# Side-chain replacements in an antibody Fv modelled against TerC

The target is the tellurium resistance protein TerC from Acinetobacter, possibly a single domain of it. The site consists mainly of helical surface, with a few loop residues.

Target sequence: MTYTELQIKLLEMGLSIKDLATLLGMNPNSITNYKSAGIIPLNLAITVTLIANLKKVDLSPEEIINEVKRRHANNLIENN

Starting Fv: VH: QITLKESGPTLVKPTQTLTLTCTFSGFSLSTLDQSVSWIRQPPGKALEWLASIYYDDFKRYNPSLKSRLTVTKDTSKNQVVLTMTNMDPVDTATYYCARLNTRLGVYWGQGTLVTVSS VL: DIQMTQSPSSLSTSVGDRVTITCRASQDILGDVAWYQQKPGKAPKLLIYDADKLESGVASRFSGSGSGTDFTFTISSLQPEDVATYFCQQDYTFLYTFGQGTKLEIK

Predicted complex (target, then binder):
């Protein structure tokens, strides 16, 4: 997935780059840094594709992702 | 060498439809991430973006002008066509076609002045 | 729709002076700002992209900075050939918006 493909896909979902960064707990600059390279990492491409498919079947990516974030934060506190 | 050139009428009467053609060379609009944009500039005024068309036929229009604009492409001819309906004297401007992708390189046509008068 | 408010609208200064032009976006556009130079009868020329990156072949006296909503364009030492109109541009959502321009003149 190129950076341009990412931008088009996000617009089709009604999301901005900033919205995606907030959803994924990322700094927006970590995403925009791929603009000059032109290619985004495979894990980000997979994640955006899964988000798009969840929206198509009327599931909340936000609810799923926020639960993963909450459990991860609890794991870091309890184990390290 | 990448070039873009605008062609079409230089004089249009009010209410008529303007059709402009952008002919470009040095890239193909079927290639991934490629796009062509239309921008106009009234004499002595700011630039105003009109429309863009992408390699996958994704299109964007200026929301204030969307009902009057159509952009299409012919990838075999390396051409993009802008149609703007119901022309008015306030639409008198220099019309540019451009590739605005900073990663692939930004290129502007020389522009064509379109005058709308009776 | 994202508005770009450019300031000042015109500027008259001396050769060798530092020039500063600002643009304010109506919402957070991260770093998706370009700066253009335009001379009469010519198409715009890209100088700065992604807020702070110098275009190839552009003199190093030109620079840009900022992120979010507030952006600055600077000419470190004005040269006679820099007489032109300067525009900011955003492309954050593939909806291109231009500032009104700053007409730069030499006293």

All structures and binding effects described here come from computation, and none is an experimental observation. Antibody residues are labelled VH or VL and numbered sequentially along each chain. Each candidate is built on, and compared with, the baseline, meaning the best design so far.

## Candidate 1: tryptophan in place of VH Tyr55, histidine in place of VH Phe58

Computed binding is essentially unchanged, and the starting design remains the baseline. In CDR-H2, tryptophan rests against target Thr4, Glu5 and Ile8, which tyrosine only grazes. Histidine keeps phenylalanine's contact with target Ile8 but loses Leu11 and Glu12, so a gain and a loss may cancel.

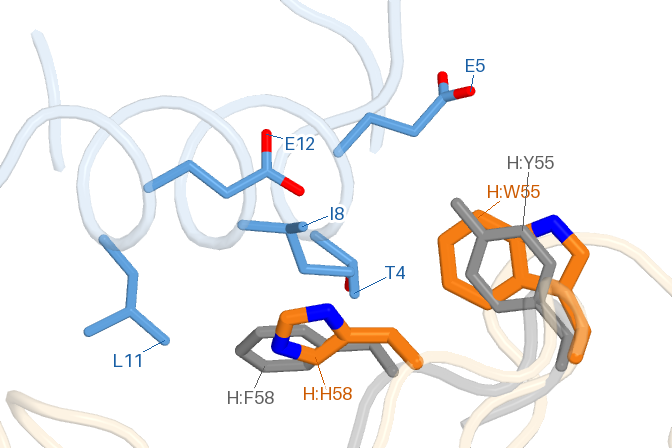
Tryptophan at VH 55 and histidine at VH 58 near target Thr4, Ile8 and Leu11, with old side chains gray, new ones orange and target residues blue. Here and below, any dashes link polar atoms that lie close in one sampled model; the text follows the consensus of the predictions, so the two can differ.

## Candidate 2: tyrosine in place of VH Leu32, glutamates in place of VL Asp28 and Asp50

The predicted effect is strongly negative. In the baseline, the CDR-H1 leucine touches target Thr2 and Glu5, while VL Asp28 and Asp50 form salt bridges with target Lys18 and Lys35, respectively. The candidate cannot be placed reliably on the target, so contacts cannot identify the cause.

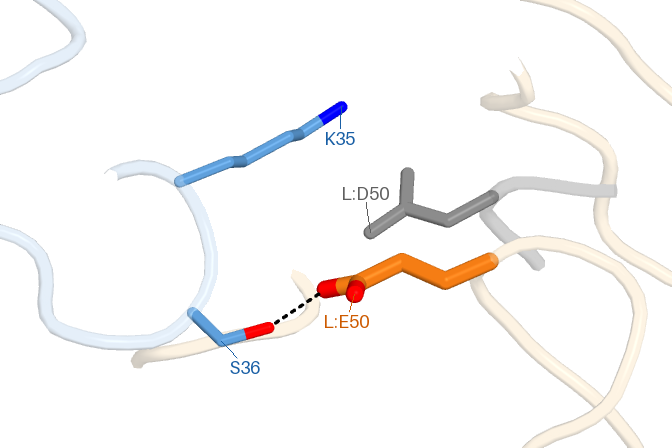
Glutamate in place of VL Asp50, with target Lys35 and Ser36.

## Candidate 3: asparagine in place of VH Asp56, leucine in place of VL Phe94

This pair is predicted to boost binding and is carried forward. The CDR-L3 leucine covers target Gln7, Ile8 and Leu11, as phenylalanine does, and asparagine, like aspartate, only brushes Ile8. VH Tyr54 gains contact with target Thr4. A better hydrophobic fit or the removal of a negative charge could be responsible.

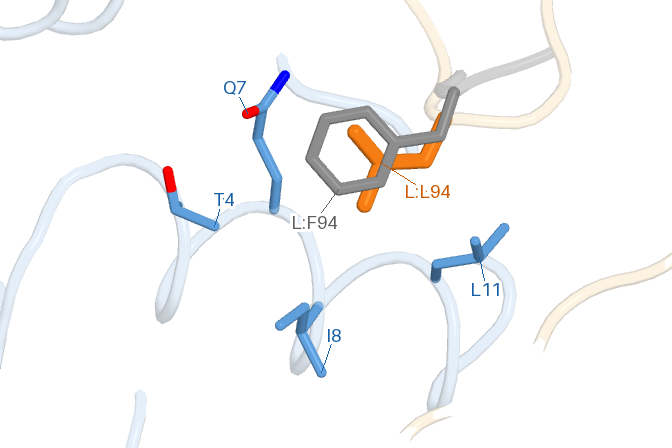
Leucine in place of VL Phe94, with target Gln7, Ile8 and Leu11.

## Candidate 4: leucine in place of VH Asp33, asparagine in place of VL Leu94

Computed binding goes down sharply. The candidate has no dependable bound structure. Leucine cannot reproduce the aspartate's hydrogen bond from CDR-H1 to target Thr2, and asparagine puts a polar group where leucine meets target Ile8 and Leu11. Either could contribute.

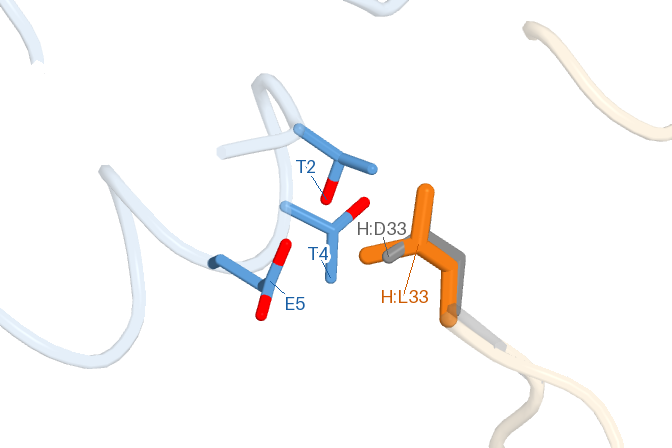
Leucine in place of VH Asp33, superimposed on the baseline pose, with target Thr2, Thr4 and Glu5.

## Candidate 5: glycine in place of VH Leu32, isoleucine in place of VH Phe58

These replacements are expected to reduce affinity. Glycine gives up the contact with target Thr2, and isoleucine reaches target Ile8 but not Leu11 or Glu12. New polar contacts, including a salt bridge from VH Arg60 to target Glu12, apparently fail to offset the lost packing.

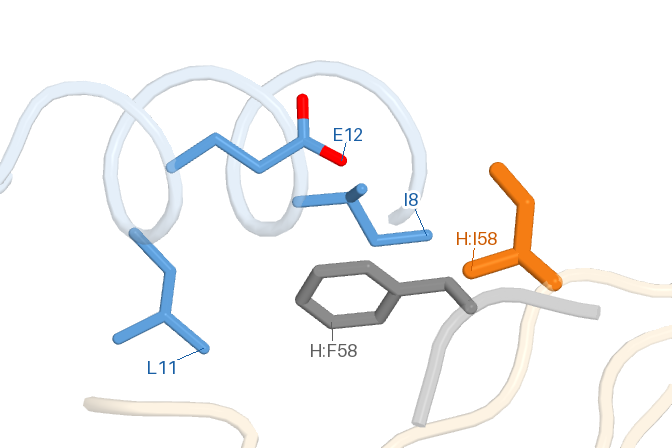
Isoleucine in place of VH Phe58, with target Ile8, Leu11 and Glu12.

## Candidate 6: tryptophan in place of VL Asp28, valine in place of VL Tyr92

The combination is predicted to diminish binding. Tryptophan in CDR-L1 forfeits the salt bridge to target Lys18 and merely skims Asn29. In CDR-L3, tyrosine lies against target Ser16 and Ile17 and hydrogen-bonds to Ser16 and the Lys18 backbone, whereas valine makes no lasting contact. Releasing this patch probably explains the decline.

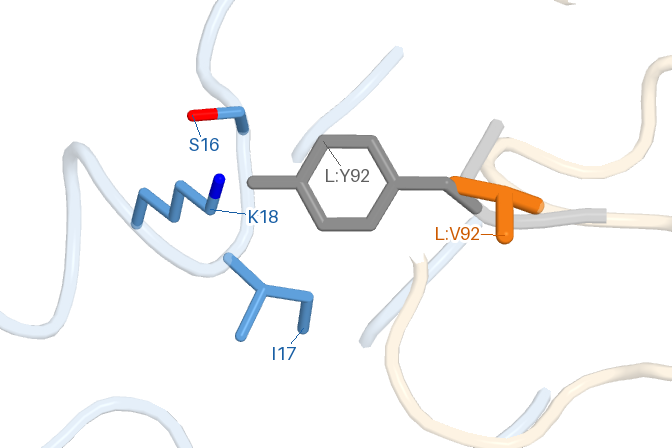
Valine in place of VL Tyr92, with target Ser16, Ile17 and Lys18.

## Candidate 7: leucine in place of VH Arg60, tryptophan in place of VL Tyr92

The predicted effect is neutral, and the baseline stands. Leucine in CDR-H2 touches target Leu11, as arginine does. Tryptophan loses tyrosine's hydrogen bonds but lies against target Ile17 and Lys18. That packing, or a new hydrogen bond from VH Tyr55 to target Glu5, may compensate.

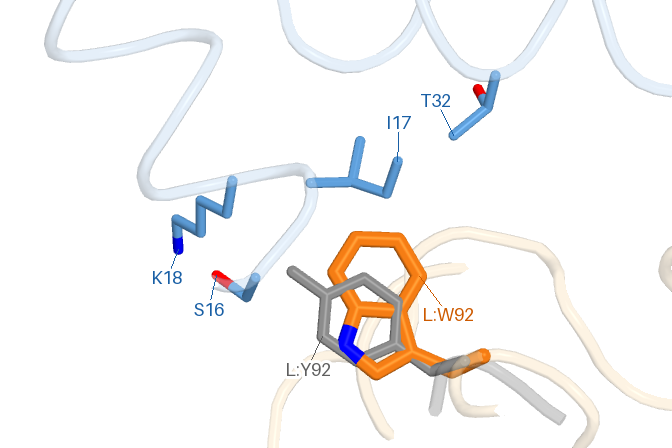
Tryptophan in place of VL Tyr92, with target Ser16, Ile17, Lys18 and Thr32.

## Candidate 8: glutamine in place of VH Arg103, glutamate in place of VL Leu94

Computed binding goes down. The CDR-H3 contact shifts from target Ser36 and Gly38 to Lys35. Glutamate retains target Leu11 but loses Gln7 and Ile8, and its charge plausibly suits this hydrophobic surface poorly. The two effects cannot be separated here.

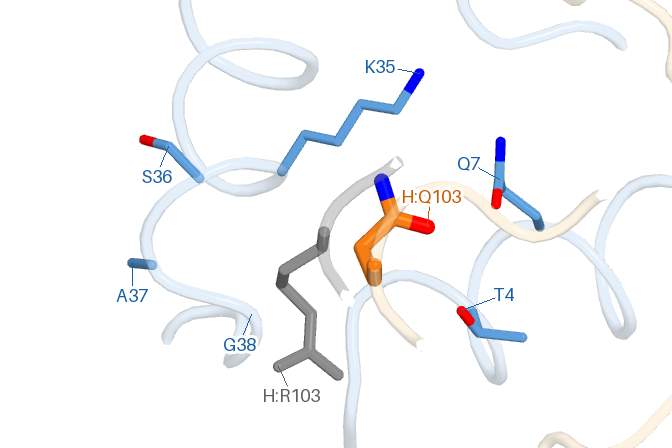
Glutamine in place of VH Arg103, with target Lys35, Ser36 and Gly38.

## Candidate 9: proline in place of VH Leu32, tryptophan in place of VH Tyr55, aspartate in place of VL Glu55

Together these are expected to enhance affinity, and all three enter the baseline. Tryptophan turns tyrosine's glancing contact into packing against target Thr4, Glu5 and Ile8, this time with VH Phe58 retained. Proline loses target Thr2, neither acid at VL 55 engages the target, and VL Asp91 loses its salt bridge to target Lys35. The larger ring is a plausible contributor, although it is never tested alone.

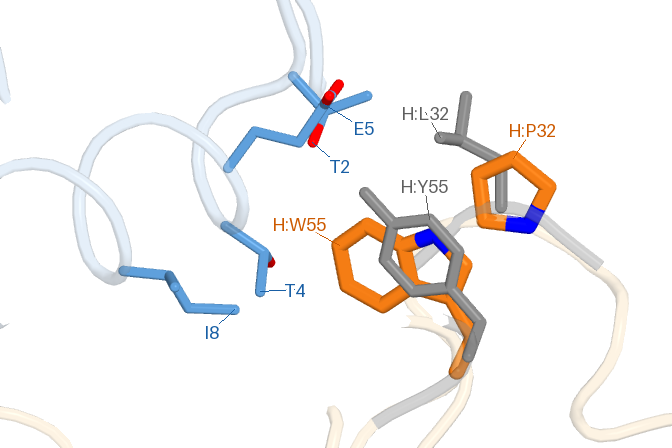
Tryptophan at VH 55 and proline at VH 32, with target Thr2, Thr4, Glu5 and Ile8.

## Candidate 10: aspartate in place of VH Asn56, leucine in place of VH Phe58

This CDR-H2 pair is predicted to diminish binding greatly. Aspartate loses asparagine's faint contact with target Ile8, while leucine keeps Ile8 but loses Leu11. VH Arg60 and VL Thr93 also leave target Leu11, and VH Trp55 leaves target Thr4. As in candidate 5, added salt bridges seem a poor exchange for helix packing.

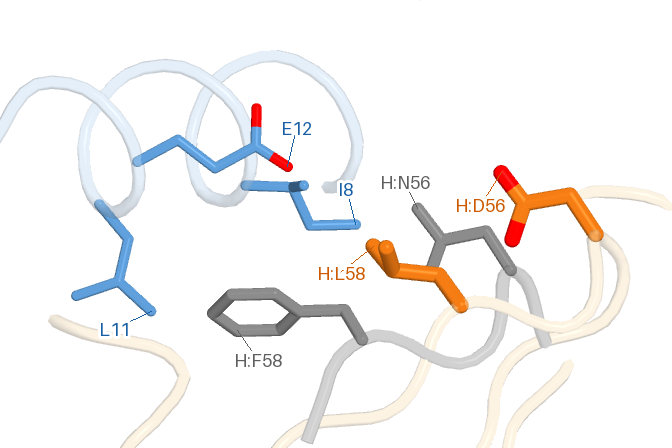
Aspartate at VH 56 and leucine at VH 58, with target Ile8, Leu11 and Glu12.

## Candidate 11: asparagine in place of VH Asp33, glutamine in place of VH Arg103

The predicted effect is negative. Asparagine preserves the hydrogen bond and packing with target Thr2, while glutamine again trades target Ser36 and Gly38 for Lys35. The recurrence suggests that arginine's reach or charge matters, though glutamine is accompanied by another replacement both times.

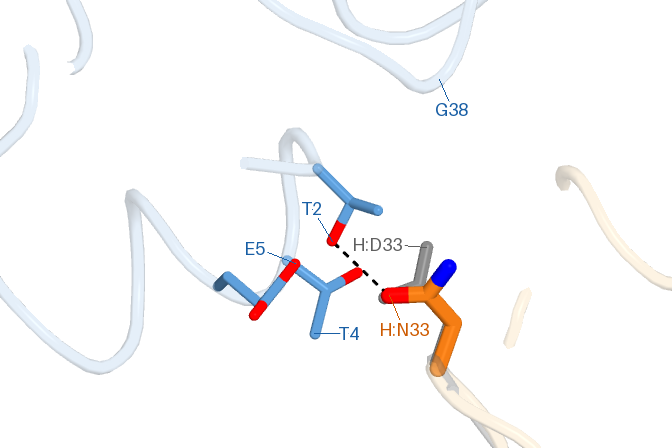
Asparagine in place of VH Asp33, with target Thr2, Thr4 and Glu5.

## Candidate 12: asparagine in place of VL Asp52, glutamine in place of VL Asp55

Expected affinity stays about level, and neither replacement is kept. These CDR-L2 positions lack persistent target contact before and after, which may explain their tolerance of neutral amides. The salt bridge from VL Asp91 to target Lys35 returns without evident benefit.

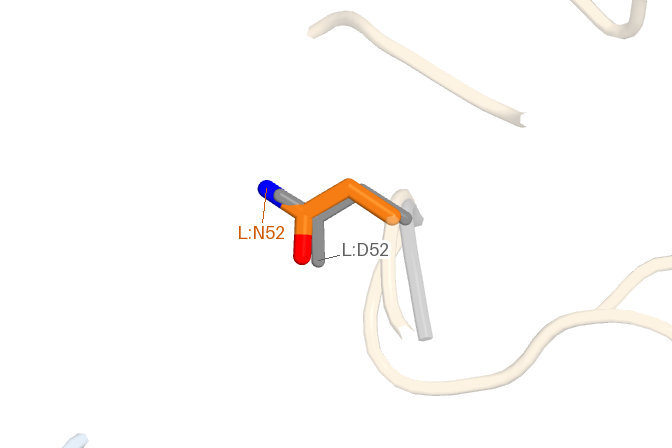
Asparagine in place of VL Asp52, with no target residue near enough to show.

## Candidate 13: glutamate in place of VL Asp32, serine in place of VL Tyr92

Computed binding holds steady, leaving the baseline unchanged. Glutamate in CDR-L1 loses the salt bridge to target Lys35. Serine gives up the hydrogen bonds to target Ser16 and Lys18 and only grazes Gln7. VL Asp91 regains its bridge to target Lys35, but the contacts do not fully explain this tolerance.

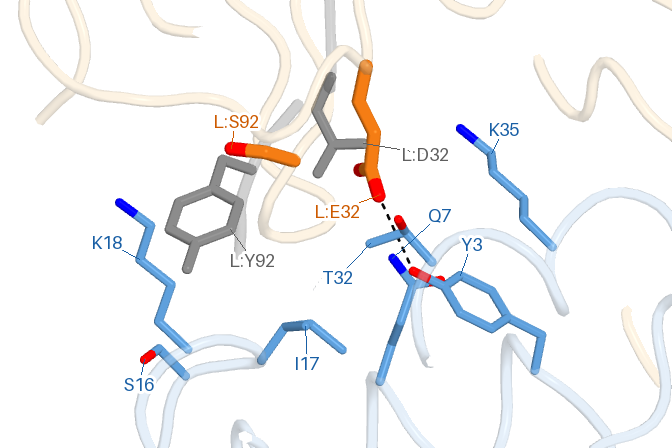
Glutamate at VL 32 and serine at VL 92, with target Gln7, Ser16, Lys18 and Lys35.

## Candidate 14: methionine in place of VH Tyr54, glutamates in place of VL Asp28 and Asp50

The set is expected to reduce affinity. In CDR-H2, tyrosine covers target Thr4 and Ile8, whereas methionine scarcely reaches Ile8. VL Glu28 keeps the salt bridge to target Lys18 but loses the packing, and VL Glu50 exchanges the bridge to target Lys35 for a hydrogen bond to Ser36. Both glutamates also occur in candidate 2, hinting that the shorter aspartates fit better.

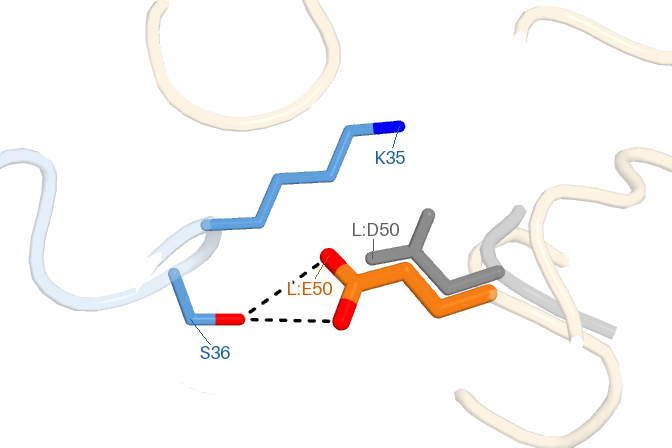
Glutamate in place of VL Asp50, beside target Lys35 and Ser36.

## Candidate 15: leucine in place of VH Pro32, proline in place of VH Arg60

Computed binding goes up, and this candidate becomes the baseline. The restored leucine regains target Thr2, while the new proline keeps only a trace of arginine's contact with target Leu11. VL Asp91 again bridges to target Lys35, VL Tyr92 adds target Ile17, and VL Leu94 shifts from target Leu11 to Ile8. The gain may reflect a small resettling of the whole interface.

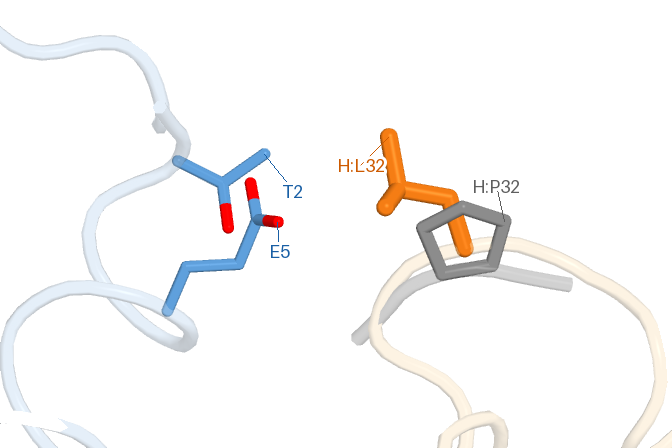
Leucine in place of VH Pro32, with target Thr2 and Glu5.

## The final design

Candidate 15 is the best design overall, with a confidently modelled interface and predicted binding far better than that of the starting Fv. It differs from the start by VH Trp55, Asn56 and Pro60, and VL Asp55 and Leu94.

Final Fv: VH: QITLKESGPTLVKPTQTLTLTCTFSGFSLSTLDQSVSWIRQPPGKALEWLASIYWNDFKPYNPSLKSRLTVTKDTSKNQVVLTMTNMDPVDTATYYCARLNTRLGVYWGQGTLVTVSS VL: DIQMTQSPSSLSTSVGDRVTITCRASQDILGDVAWYQQKPGKAPKLLIYDADKLDSGVASRFSGSGSGTDFTFTISSLQPEDVATYFCQQDYTLLYTFGQGTKLEIK

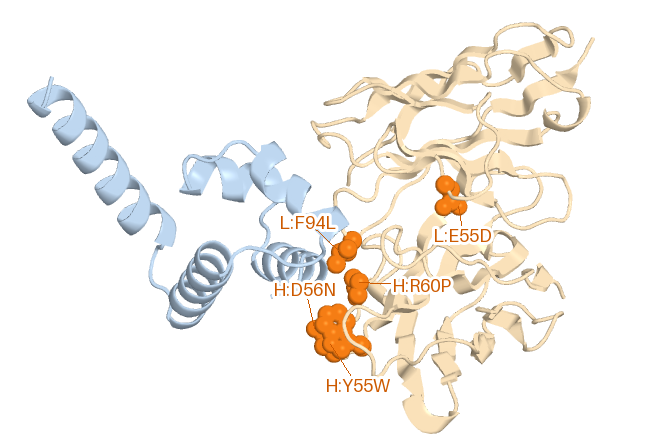
The final complex, with the target pale blue, the Fv pale orange and side chains that differ from the start as orange spheres.

## What the predictions favor

The predictions favor broad aromatic and hydrophobic coverage of the target helix from Thr4 to Glu12. VH Tyr54, Trp55 and Phe58 gather around target Ile8, joined by VL Leu94, while VL Leu95 meets target Leu11. Nearby, target Thr2 takes a hydrophobic partner in VH Leu32 and a hydrogen-bonding one in VH Asp33.

The target's lysines appear to suit short acidic side chains: VL Asp28 for Lys18, and VL Asp32, Asp50 and Asp91 for Lys35, although not every bridge is essential. The long VH Arg103 reaches target Ser36 and Gly38. VL Tyr92 covers target Ser16 to Lys18, but candidates with tryptophan or serine there fare about as well.

Because every replacement is tested alongside others, individual preferences remain inferences. The predictions argue against aliphatic residues at VH 54 or 58, polar residues at VL 94, glutamine at VH 103, glutamates at both VL 28 and 50, and giving up helix packing in exchange for salt bridges.